# Editing a nanobody against acylphosphatase

The target is acylphosphatase from Gammaproteobacteria: MSHICVKATVSGRVQRVGFRFHTAHEGLKHSLTGYARNEADGSVTVLMCGEERNVEALLAWLVQGPPTANVIQLVHEHVDWQAIDGFSIQ

The starting nanobody, numbered sequentially along its chain, is: EVQLVESGGGLVQAGGSLRLFCAASGFIFRVYAIAWLRQAPGKRREWVATIDNNGNTNYADSVKDRFTISRDNAKNTVSLQMNSLKPEDTAIYFCARLHSTNVANVLGNVDYWGQGTQVTVSS

Backbone model:
Amino acid sequence: MSHICVKATVSGRVQRVGFRFHTAHEGLKHSLTGYARNEADGSVTVLMCGEERNVEALLAWLVQGPPTANVIQLVHEHVDWQAIDGFSIQ
Amino acid sequence: EVQLVESGGGLVQAGGSLRLFCAASGFIFRVYAIAWLRQAPGKRREWVATIDNNGNTNYADSVKDRFTISRDNAKNTVSLQMNSLKPEDTAIYFCARLHSTNVANVLGNVDYWGQGTQVTVSS
């Protein structure tokens, strides 16, 4: 119950600005597993799995992202649990 | 603990207006979509309106142009302004947190419910 996976799609100026790298760093800092993946449409997909409070913290960070990015929209949904090691850049 | 507390319900005459409030606590409010749903006596719970974390709003056809959902992220509140009320709007109104920003299946996306507030519209 307290451990969940959430998939987020982040839109805006979020590719080629270090967004995935900073996201992976923040994810590990919050003891989360998952990935941050560039999509062909210019968005970044972030899977984050772990304790609900820590997932929530990463979501709150993603609203702003690093100073080099400009996040315009964050959408997210709860997804089935996924057993993933680490937090990768894809 | 996640809490959603509705207020502002009451008895109002048809054609009148009422404003409902939902106070949220125990979670980072600004990252979640919040919905209002309602349940009339003897009926199943139905979706009324949603406001997502980006501020986008959606409404059921039955309330469109009469109801306005809004949020205040500084106060962790959502409100529902209900104008031109009809007897058919009589129901218990529930505030709900959604685990998805997808509005297409609101009822299936509720992860926490408030206790509800009664709205009664007399003719």

Every structure and outcome described here is a computed prediction rather than a measurement.

## 1. Asn53 to Ser and Tyr112 to His

The first variant changes binder Asn53 to Ser in CDR2 and Tyr112 to His in CDR3. Asn53 hydrogen-bonds to the backbone of target Leu74, while Tyr112 has no stable partner.

In silico, the variant greatly underperforms the starting design, and no reliable binding pose emerges. Serine may be too short to reach Leu74, but either edit could be responsible.

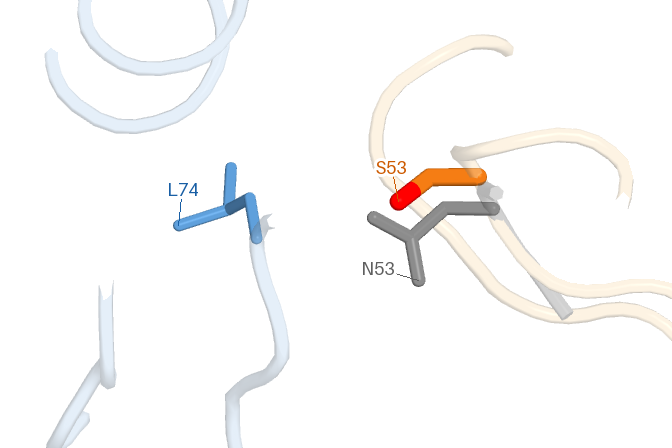
Binder Asn53 to Ser near target Leu74, with the old side chain in gray, the new one in orange and the target in blue. Here and below, any dashes link polar atoms that lie close in one sampled model; the discussion ignores those that don't recur across predictions.

## 2. Arg97 to His

Binder Arg97, a CDR3 residue that forms a salt bridge with Glu52 in a target helix, becomes histidine. This variant underperforms the start in silico.

His97 makes no lasting contact, and binder His99 loses its backbone hydrogen bond with target His78, although binder Tyr32 gains packing against target His76. Shorter and mostly neutral, histidine is probably a poor partner for the glutamate.

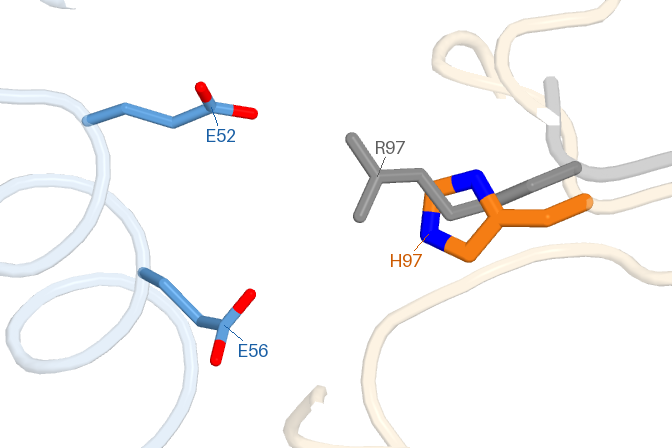
Binder Arg97 to His, with target Glu52 and Glu56.

## 3. His99 to Tyr and Thr101 to Gly

Both edited CDR3 residues pair backbone to backbone with a target strand. Binder His99 bonds to and rests against target His78, while binder Thr101 bonds to target His76 and packs against it and Val75.

The combination underperforms the start in silico. Tyr99 still lies against His78, but Gly101 only grazes His76, and neither keeps its hydrogen bonding. Flexible glycine or bulky tyrosine may unsettle the pairing; their effects cannot be separated here.

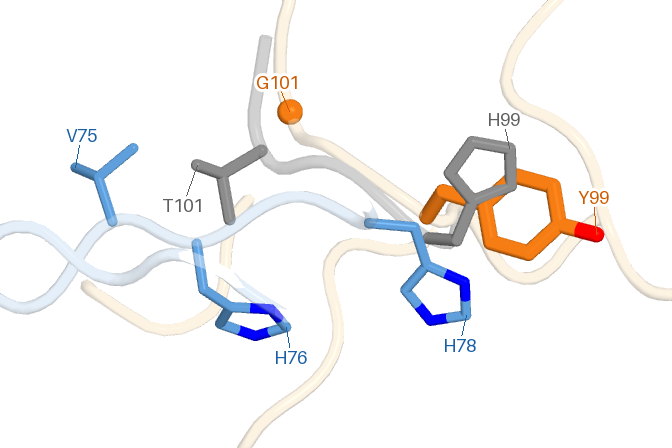
Binder His99 to Tyr and Thr101 to Gly, with target Val75, His76 and His78.

## 4. Phe27 to Lys

In CDR1, lysine replaces binder Phe27, which only brushes target Glu56. The result underperforms the start by a wide margin in silico.

Lys27 finds no steady partner, and neighboring Ile28 loses its backbone hydrogen bond to target Glu56 and its packing against target Ala60. The aromatic ring may support the shape of CDR1, positioning other residues for contact.

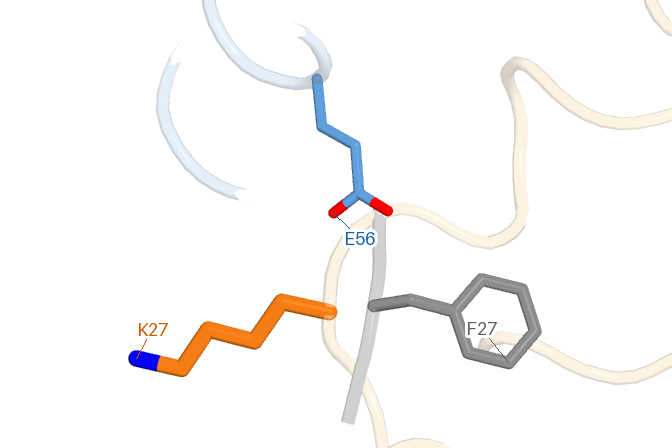
Binder Phe27 to Lys, with target Glu56.

## 5. Val31 to Thr

Binder Val31 in CDR1 sits against Leu59 and Ala60 of the target helix, and its backbone hydrogen-bonds to target His76. The edit to threonine swaps a methyl group for a hydroxyl.

This variant severely underperforms the start in silico and cannot be placed on the target with confidence. Since the side chains are similar in shape, the likely cost is burying a polar group against a hydrophobic patch.

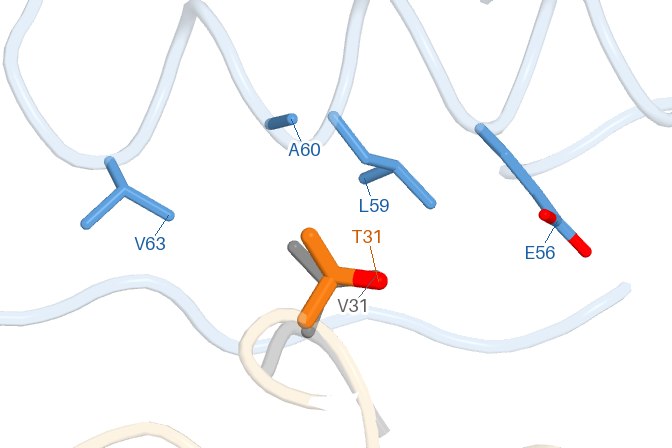
Binder Val31 to Thr, with target Glu56, Leu59, Ala60 and Val63.

## 6. His99 to Thr

Threonine replaces binder His99, which packs against target His78 and pairs with its backbone. The variant outperforms the start in silico and becomes the best design so far.

Thr99 makes the same contacts, so these alone do not explain the gain. One possibility is that its beta-branched side chain favors the extended backbone needed for strand pairing.

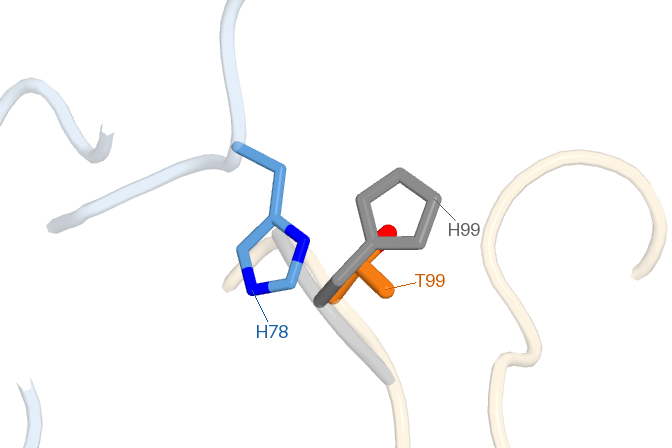
Binder His99 to Thr, with target His78.

## 7. Asp111 to Arg

Binder Asp111 in CDR3 holds a negative charge close to target Glu52, which is also negative. With arginine in its place, the variant outperforms the best design so far in silico, and the edit is carried forward alongside Thr99.

Arg111 forms a salt bridge with Glu52 and leans on target His78. Binder Tyr112 gains a hydrogen bond to Glu52 and binder Tyr32 meets target His76, while binder Asn54 loses its bond to target Leu74. Relief of charge repulsion plausibly contributes, along with the added contacts.

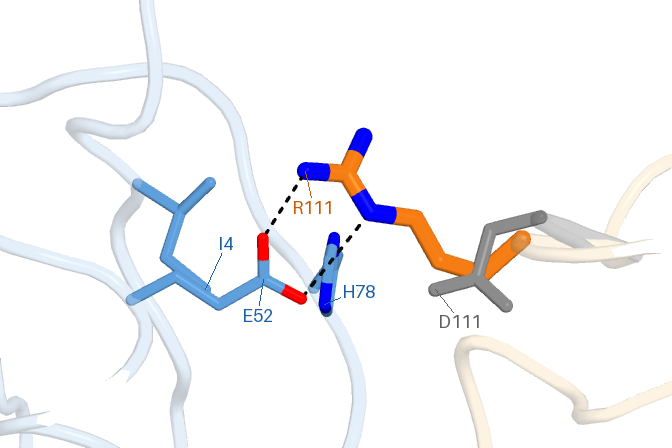
Binder Asp111 to Arg, with target Ile4, Glu52 and His78.

## 8. Arg97 to Ile

Binder Arg97, still bridged to target Glu52, changes to isoleucine. In silico, this heavily underperforms the best design so far.

Ile97 has no stable target contact. Binder Tyr32 loses its hydrogen bond to target Glu56 and its packing against His76, and binder Arg111 leaves target His78, though binder Asn54 recovers contacts with target Gln73 and Leu74. Arg97 appears to anchor this region in a way that Arg111 cannot replace.

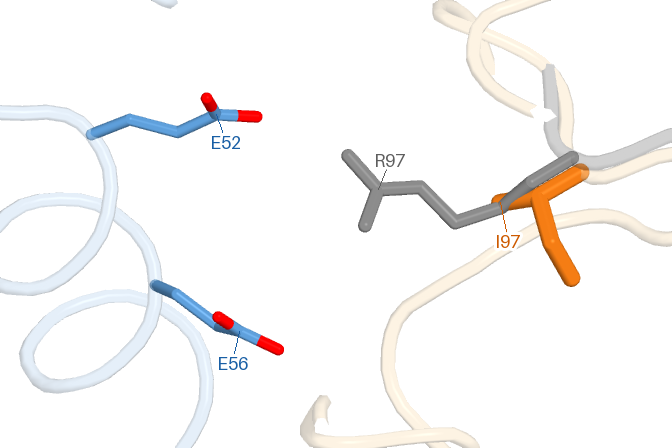
Binder Arg97 to Ile, with target Glu52 and Glu56.

## 9. Ile28 to Thr

This CDR1 edit replaces binder Ile28, which packs against target Glu56 and Ala60 and bonds to Glu56 through its backbone. The variant greatly underperforms the best design so far in silico.

Thr28 keeps the Glu56 contacts and adds a hydrogen bond there, but gives up Ala60, which binder Arg30 now touches. Farther away, binder Arg111 loses target Glu52 and His78, and binder Tyr32 loses target His76. A hydrophobic side chain may seat the loop in a way that extra hydrogen bonding cannot.

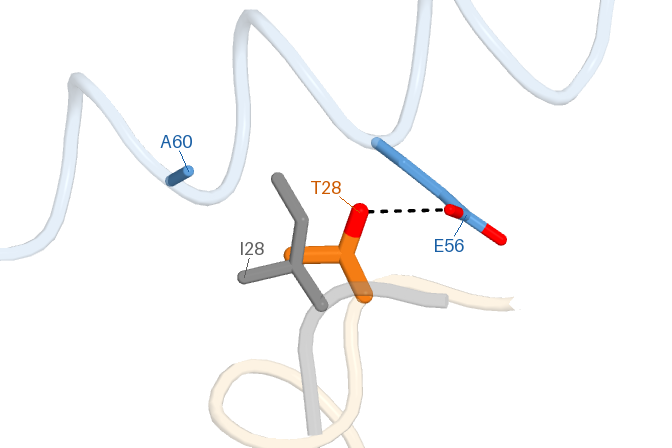
Binder Ile28 to Thr, with target Glu56 and Ala60.

## 10. Phe29 to Ala and Val103 to Thr

Neither binder Phe29 in CDR1 nor Val103 in CDR3 touches the target consistently. Changed to alanine and threonine respectively, they give a variant that outperforms the best design so far in silico, and both edits are kept.

The new residues also lack steady target contacts. Elsewhere, binder Asn54 regains its bond to target Leu74 and binder Tyr112 packs against target Glu52, while binder Ile28 leaves target Ala60. The benefit may come indirectly through loop shape, and neither edit can be credited alone.

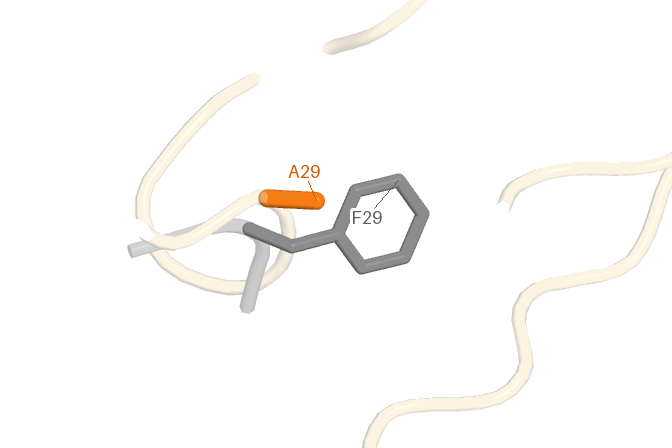
Binder Phe29 to Ala, with no target residue near enough to draw.

## 11. Arg111 to Tyr

Tyrosine replaces binder Arg111, which bridges to target Glu52 and rests on His78. The variant performs about level with the best design so far in silico, so arginine stays.

Tyr111 retains the His78 packing without the salt bridge. This suggests that the earlier gain here owes more to removing aspartate and reaching His78 than to positive charge itself.

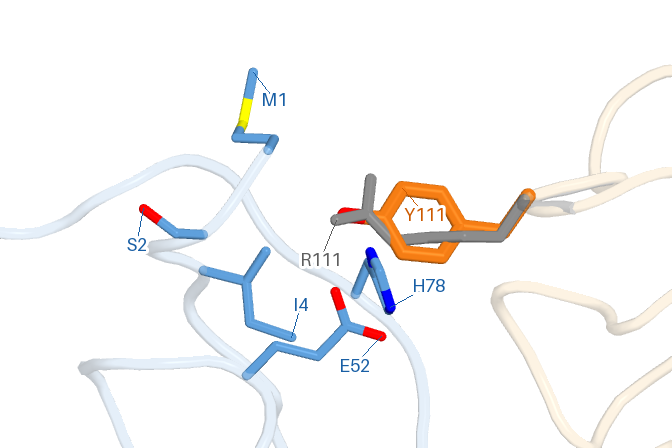
Binder Arg111 to Tyr, with target Met1, Ser2, Ile4, Glu52 and His78.

## 12. Thr99 to Ser

Binder Thr99, the strand partner of target His78, is trimmed to serine. In silico, the variant roughly matches the best design so far, and Thr99 is retained.

Ser99 preserves both the backbone hydrogen bond and the packing. Beta branching therefore seems unnecessary, and a small side chain bearing a hydroxyl may be what suits this position.

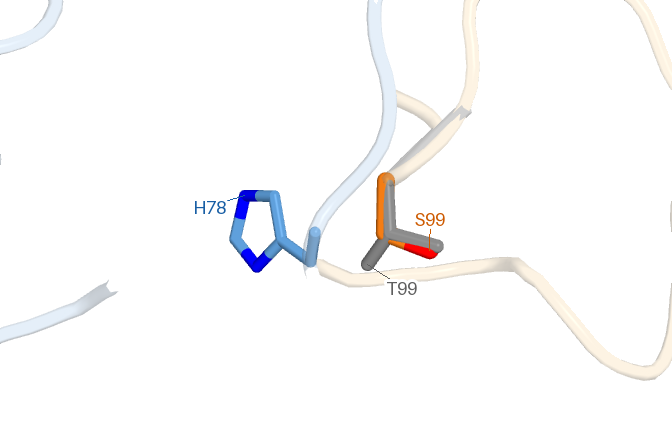
Binder Thr99 to Ser, with target His78.

## 13. Thr101 to Phe

Binder Thr101 packs against target Val75 and His76, and bonds to the His76 backbone through both its own backbone and its hydroxyl. The phenylalanine variant underperforms the best design so far in silico.

Phe101 keeps the packing but loses the hydrogen bonds. Binder Ser100 also parts from target Glu77, although binder Arg111 gains a bond to target Ser2. The ring lacks a hydroxyl and probably holds the strands apart.

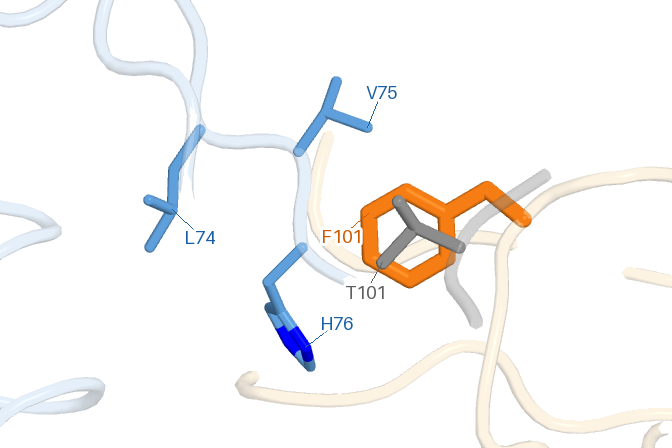
Binder Thr101 to Phe, with target Leu74, Val75 and His76.

## 14. Thr101 to Ser and Asn109 to Arg

Here binder Thr101, in contact with target Val75 and His76, becomes serine, and Asn109, a CDR3 residue with no regular partner, becomes arginine. Performance in silico is about the same as for the best design so far, and neither edit is adopted.

Ser101 keeps the hydrogen bonds and the Val75 contact, though it and binder Tyr32 no longer pack against His76. Arg109 remains unengaged. Although the edits are not separated, the result fits the idea that hydrogen bonding matters more than bulk at position 101.

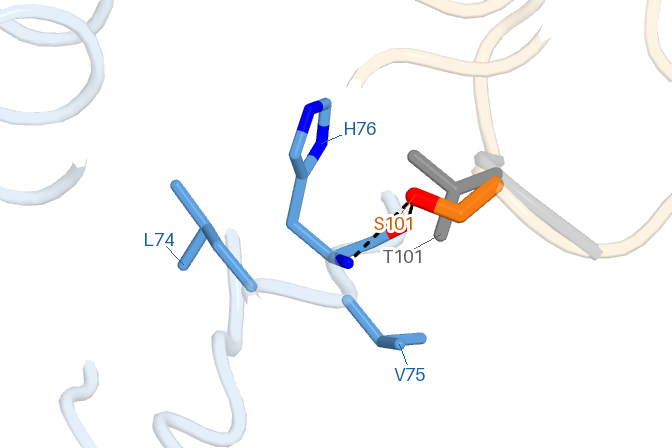
Binder Thr101 to Ser, with target Leu74, Val75 and His76.

## 15. Arg111 to Asp

Binder Arg111, which contacts target Glu52 and His78, returns to the original aspartate. The reversal underperforms the best design so far in silico.

Like charges are neighbors again, and the salt bridge and His78 packing disappear. Binder Tyr32 and Tyr112 also stop packing against target His76 and Glu52, respectively. This supports the inference that an acid is poorly suited here.

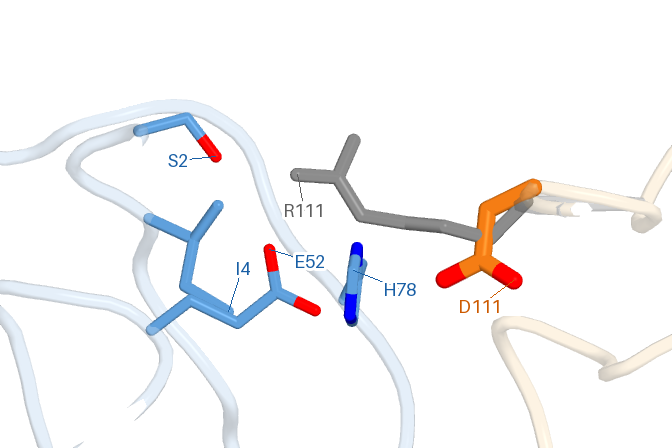
Binder Arg111 to Asp, with target Ser2, Ile4, Glu52 and His78.

## 16. Arg97 to Asn

Asparagine replaces binder Arg97, the salt-bridge partner of target Glu52. By a large margin, the variant underperforms the best design so far in silico.

No dependable pose is found, so new contacts cannot be assigned. Like histidine and isoleucine, asparagine presumably lacks the reach and charge to engage Glu52.

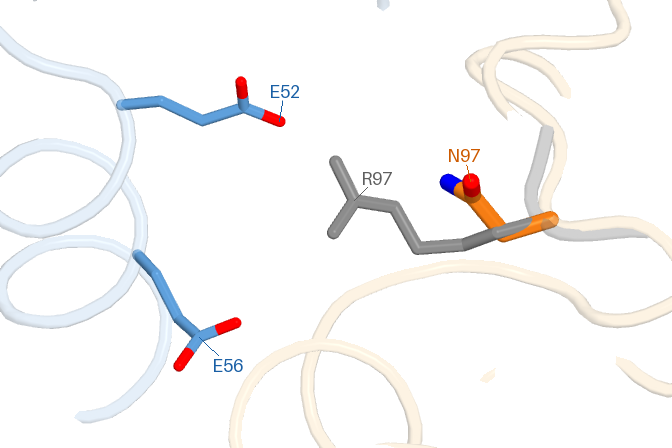
Binder Arg97 to Asn, overlaid on the earlier design's pose, with target Glu52 and Glu56.

## 17. Arg30 to Glu

This edit reverses the charge of binder Arg30, a CDR1 residue in glancing contact with target Val63. The variant is on a par with the best design so far in silico and is not carried forward.

Glu30 makes no persistent contact, while binder Arg111 picks up a hydrogen bond to target Ser2. Position 30 probably faces mostly solvent, where either charge is tolerated.

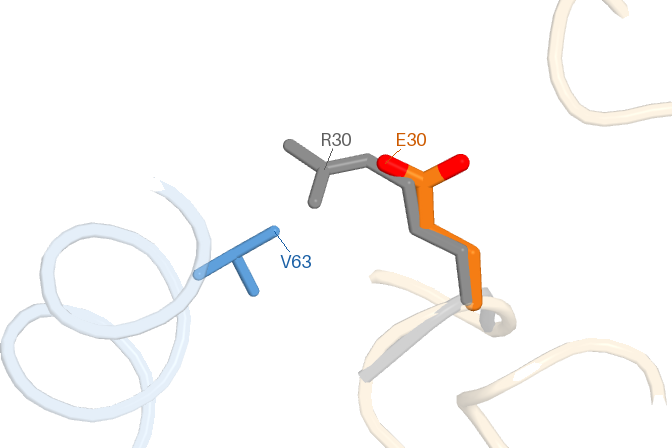
Binder Arg30 to Glu, with target Val63.

## 18. Ser100 to Arg

Binder Ser100 in CDR3 lies against Glu77 on the target strand and changes to arginine. In silico, the variant essentially ties with the best design so far, so serine remains.

Arg100 keeps the packing and adds a salt bridge with Glu77. The cost of desolvating the charges and ordering a long side chain may cancel the predicted attraction.

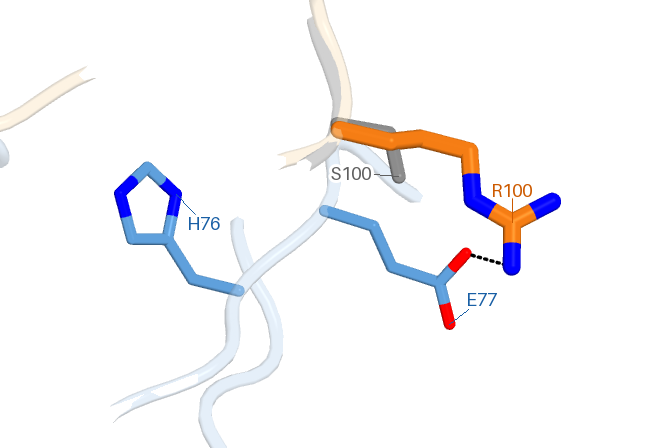
Binder Ser100 to Arg, with target His76 and Glu77.

## 19. Phe27 to Lys and Arg111 to His

Binder Phe27, lightly touching target Glu56, becomes lysine, while binder Arg111, engaged with target Glu52 and His78, becomes histidine. The pair greatly underperforms the best design so far in silico.

The pose is too uncertain to read contacts from. Phe27 to Lys is the likelier cause, given its effect alone in variant 4, but a contribution from His111 cannot be excluded.

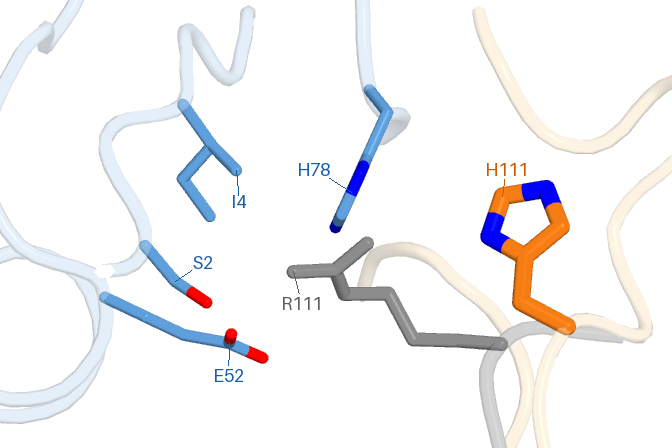
Binder Arg111 to His, overlaid on the earlier design's pose, with target Ser2, Ile4, Glu52 and His78.

## The resulting design and what the predictions favor

The best design overall is variant 10, which carries Phe29 to Ala, His99 to Thr, Val103 to Thr and Asp111 to Arg. It far outperforms the start in silico, and its interface is predicted with confidence.

Its sequence is: EVQLVESGGGLVQAGGSLRLFCAASGFIARVYAIAWLRQAPGKRREWVATIDNNGNTNYADSVKDRFTISRDNAKNTVSLQMNSLKPEDTAIYFCARLTSTNTANVLGNVRYWGQGTQVTVSS

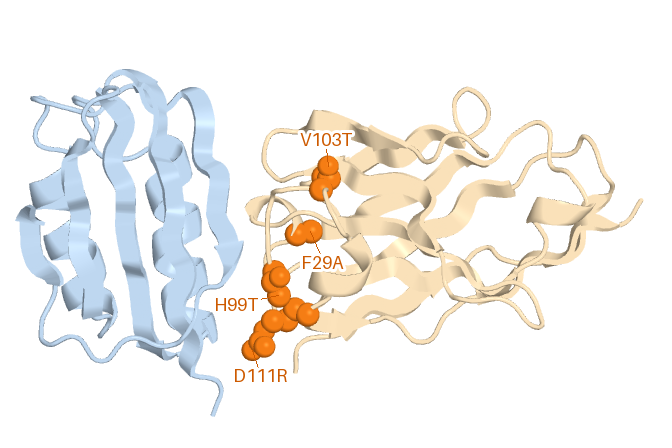
The final complex, with the target in pale blue, the binder in pale orange and side chains that differ from the start as orange spheres.

Along the target strand, the predictions favor backbone pairing with His76 and His78, supported by threonine or serine at binder positions 99 and 101. Binder Asn53 and Asn54 add hydrogen bonds to the backbone of target Leu74. At target Glu52, the preference is for arginine at binder position 97, with arginine or tyrosine at 111 reaching target His78.

Against the target helix, the predictions favor hydrophobic binder residues Ile28 and Val31, with Phe27 as a likely loop support and Tyr32 bonding to target Glu56. They argue against polar replacements at binder positions 27, 28 and 31, losing Arg97, a bulky ring at 101 and an acid at 111. Charge changes at 30 and 100 are tolerated but bring no predicted gain in binding.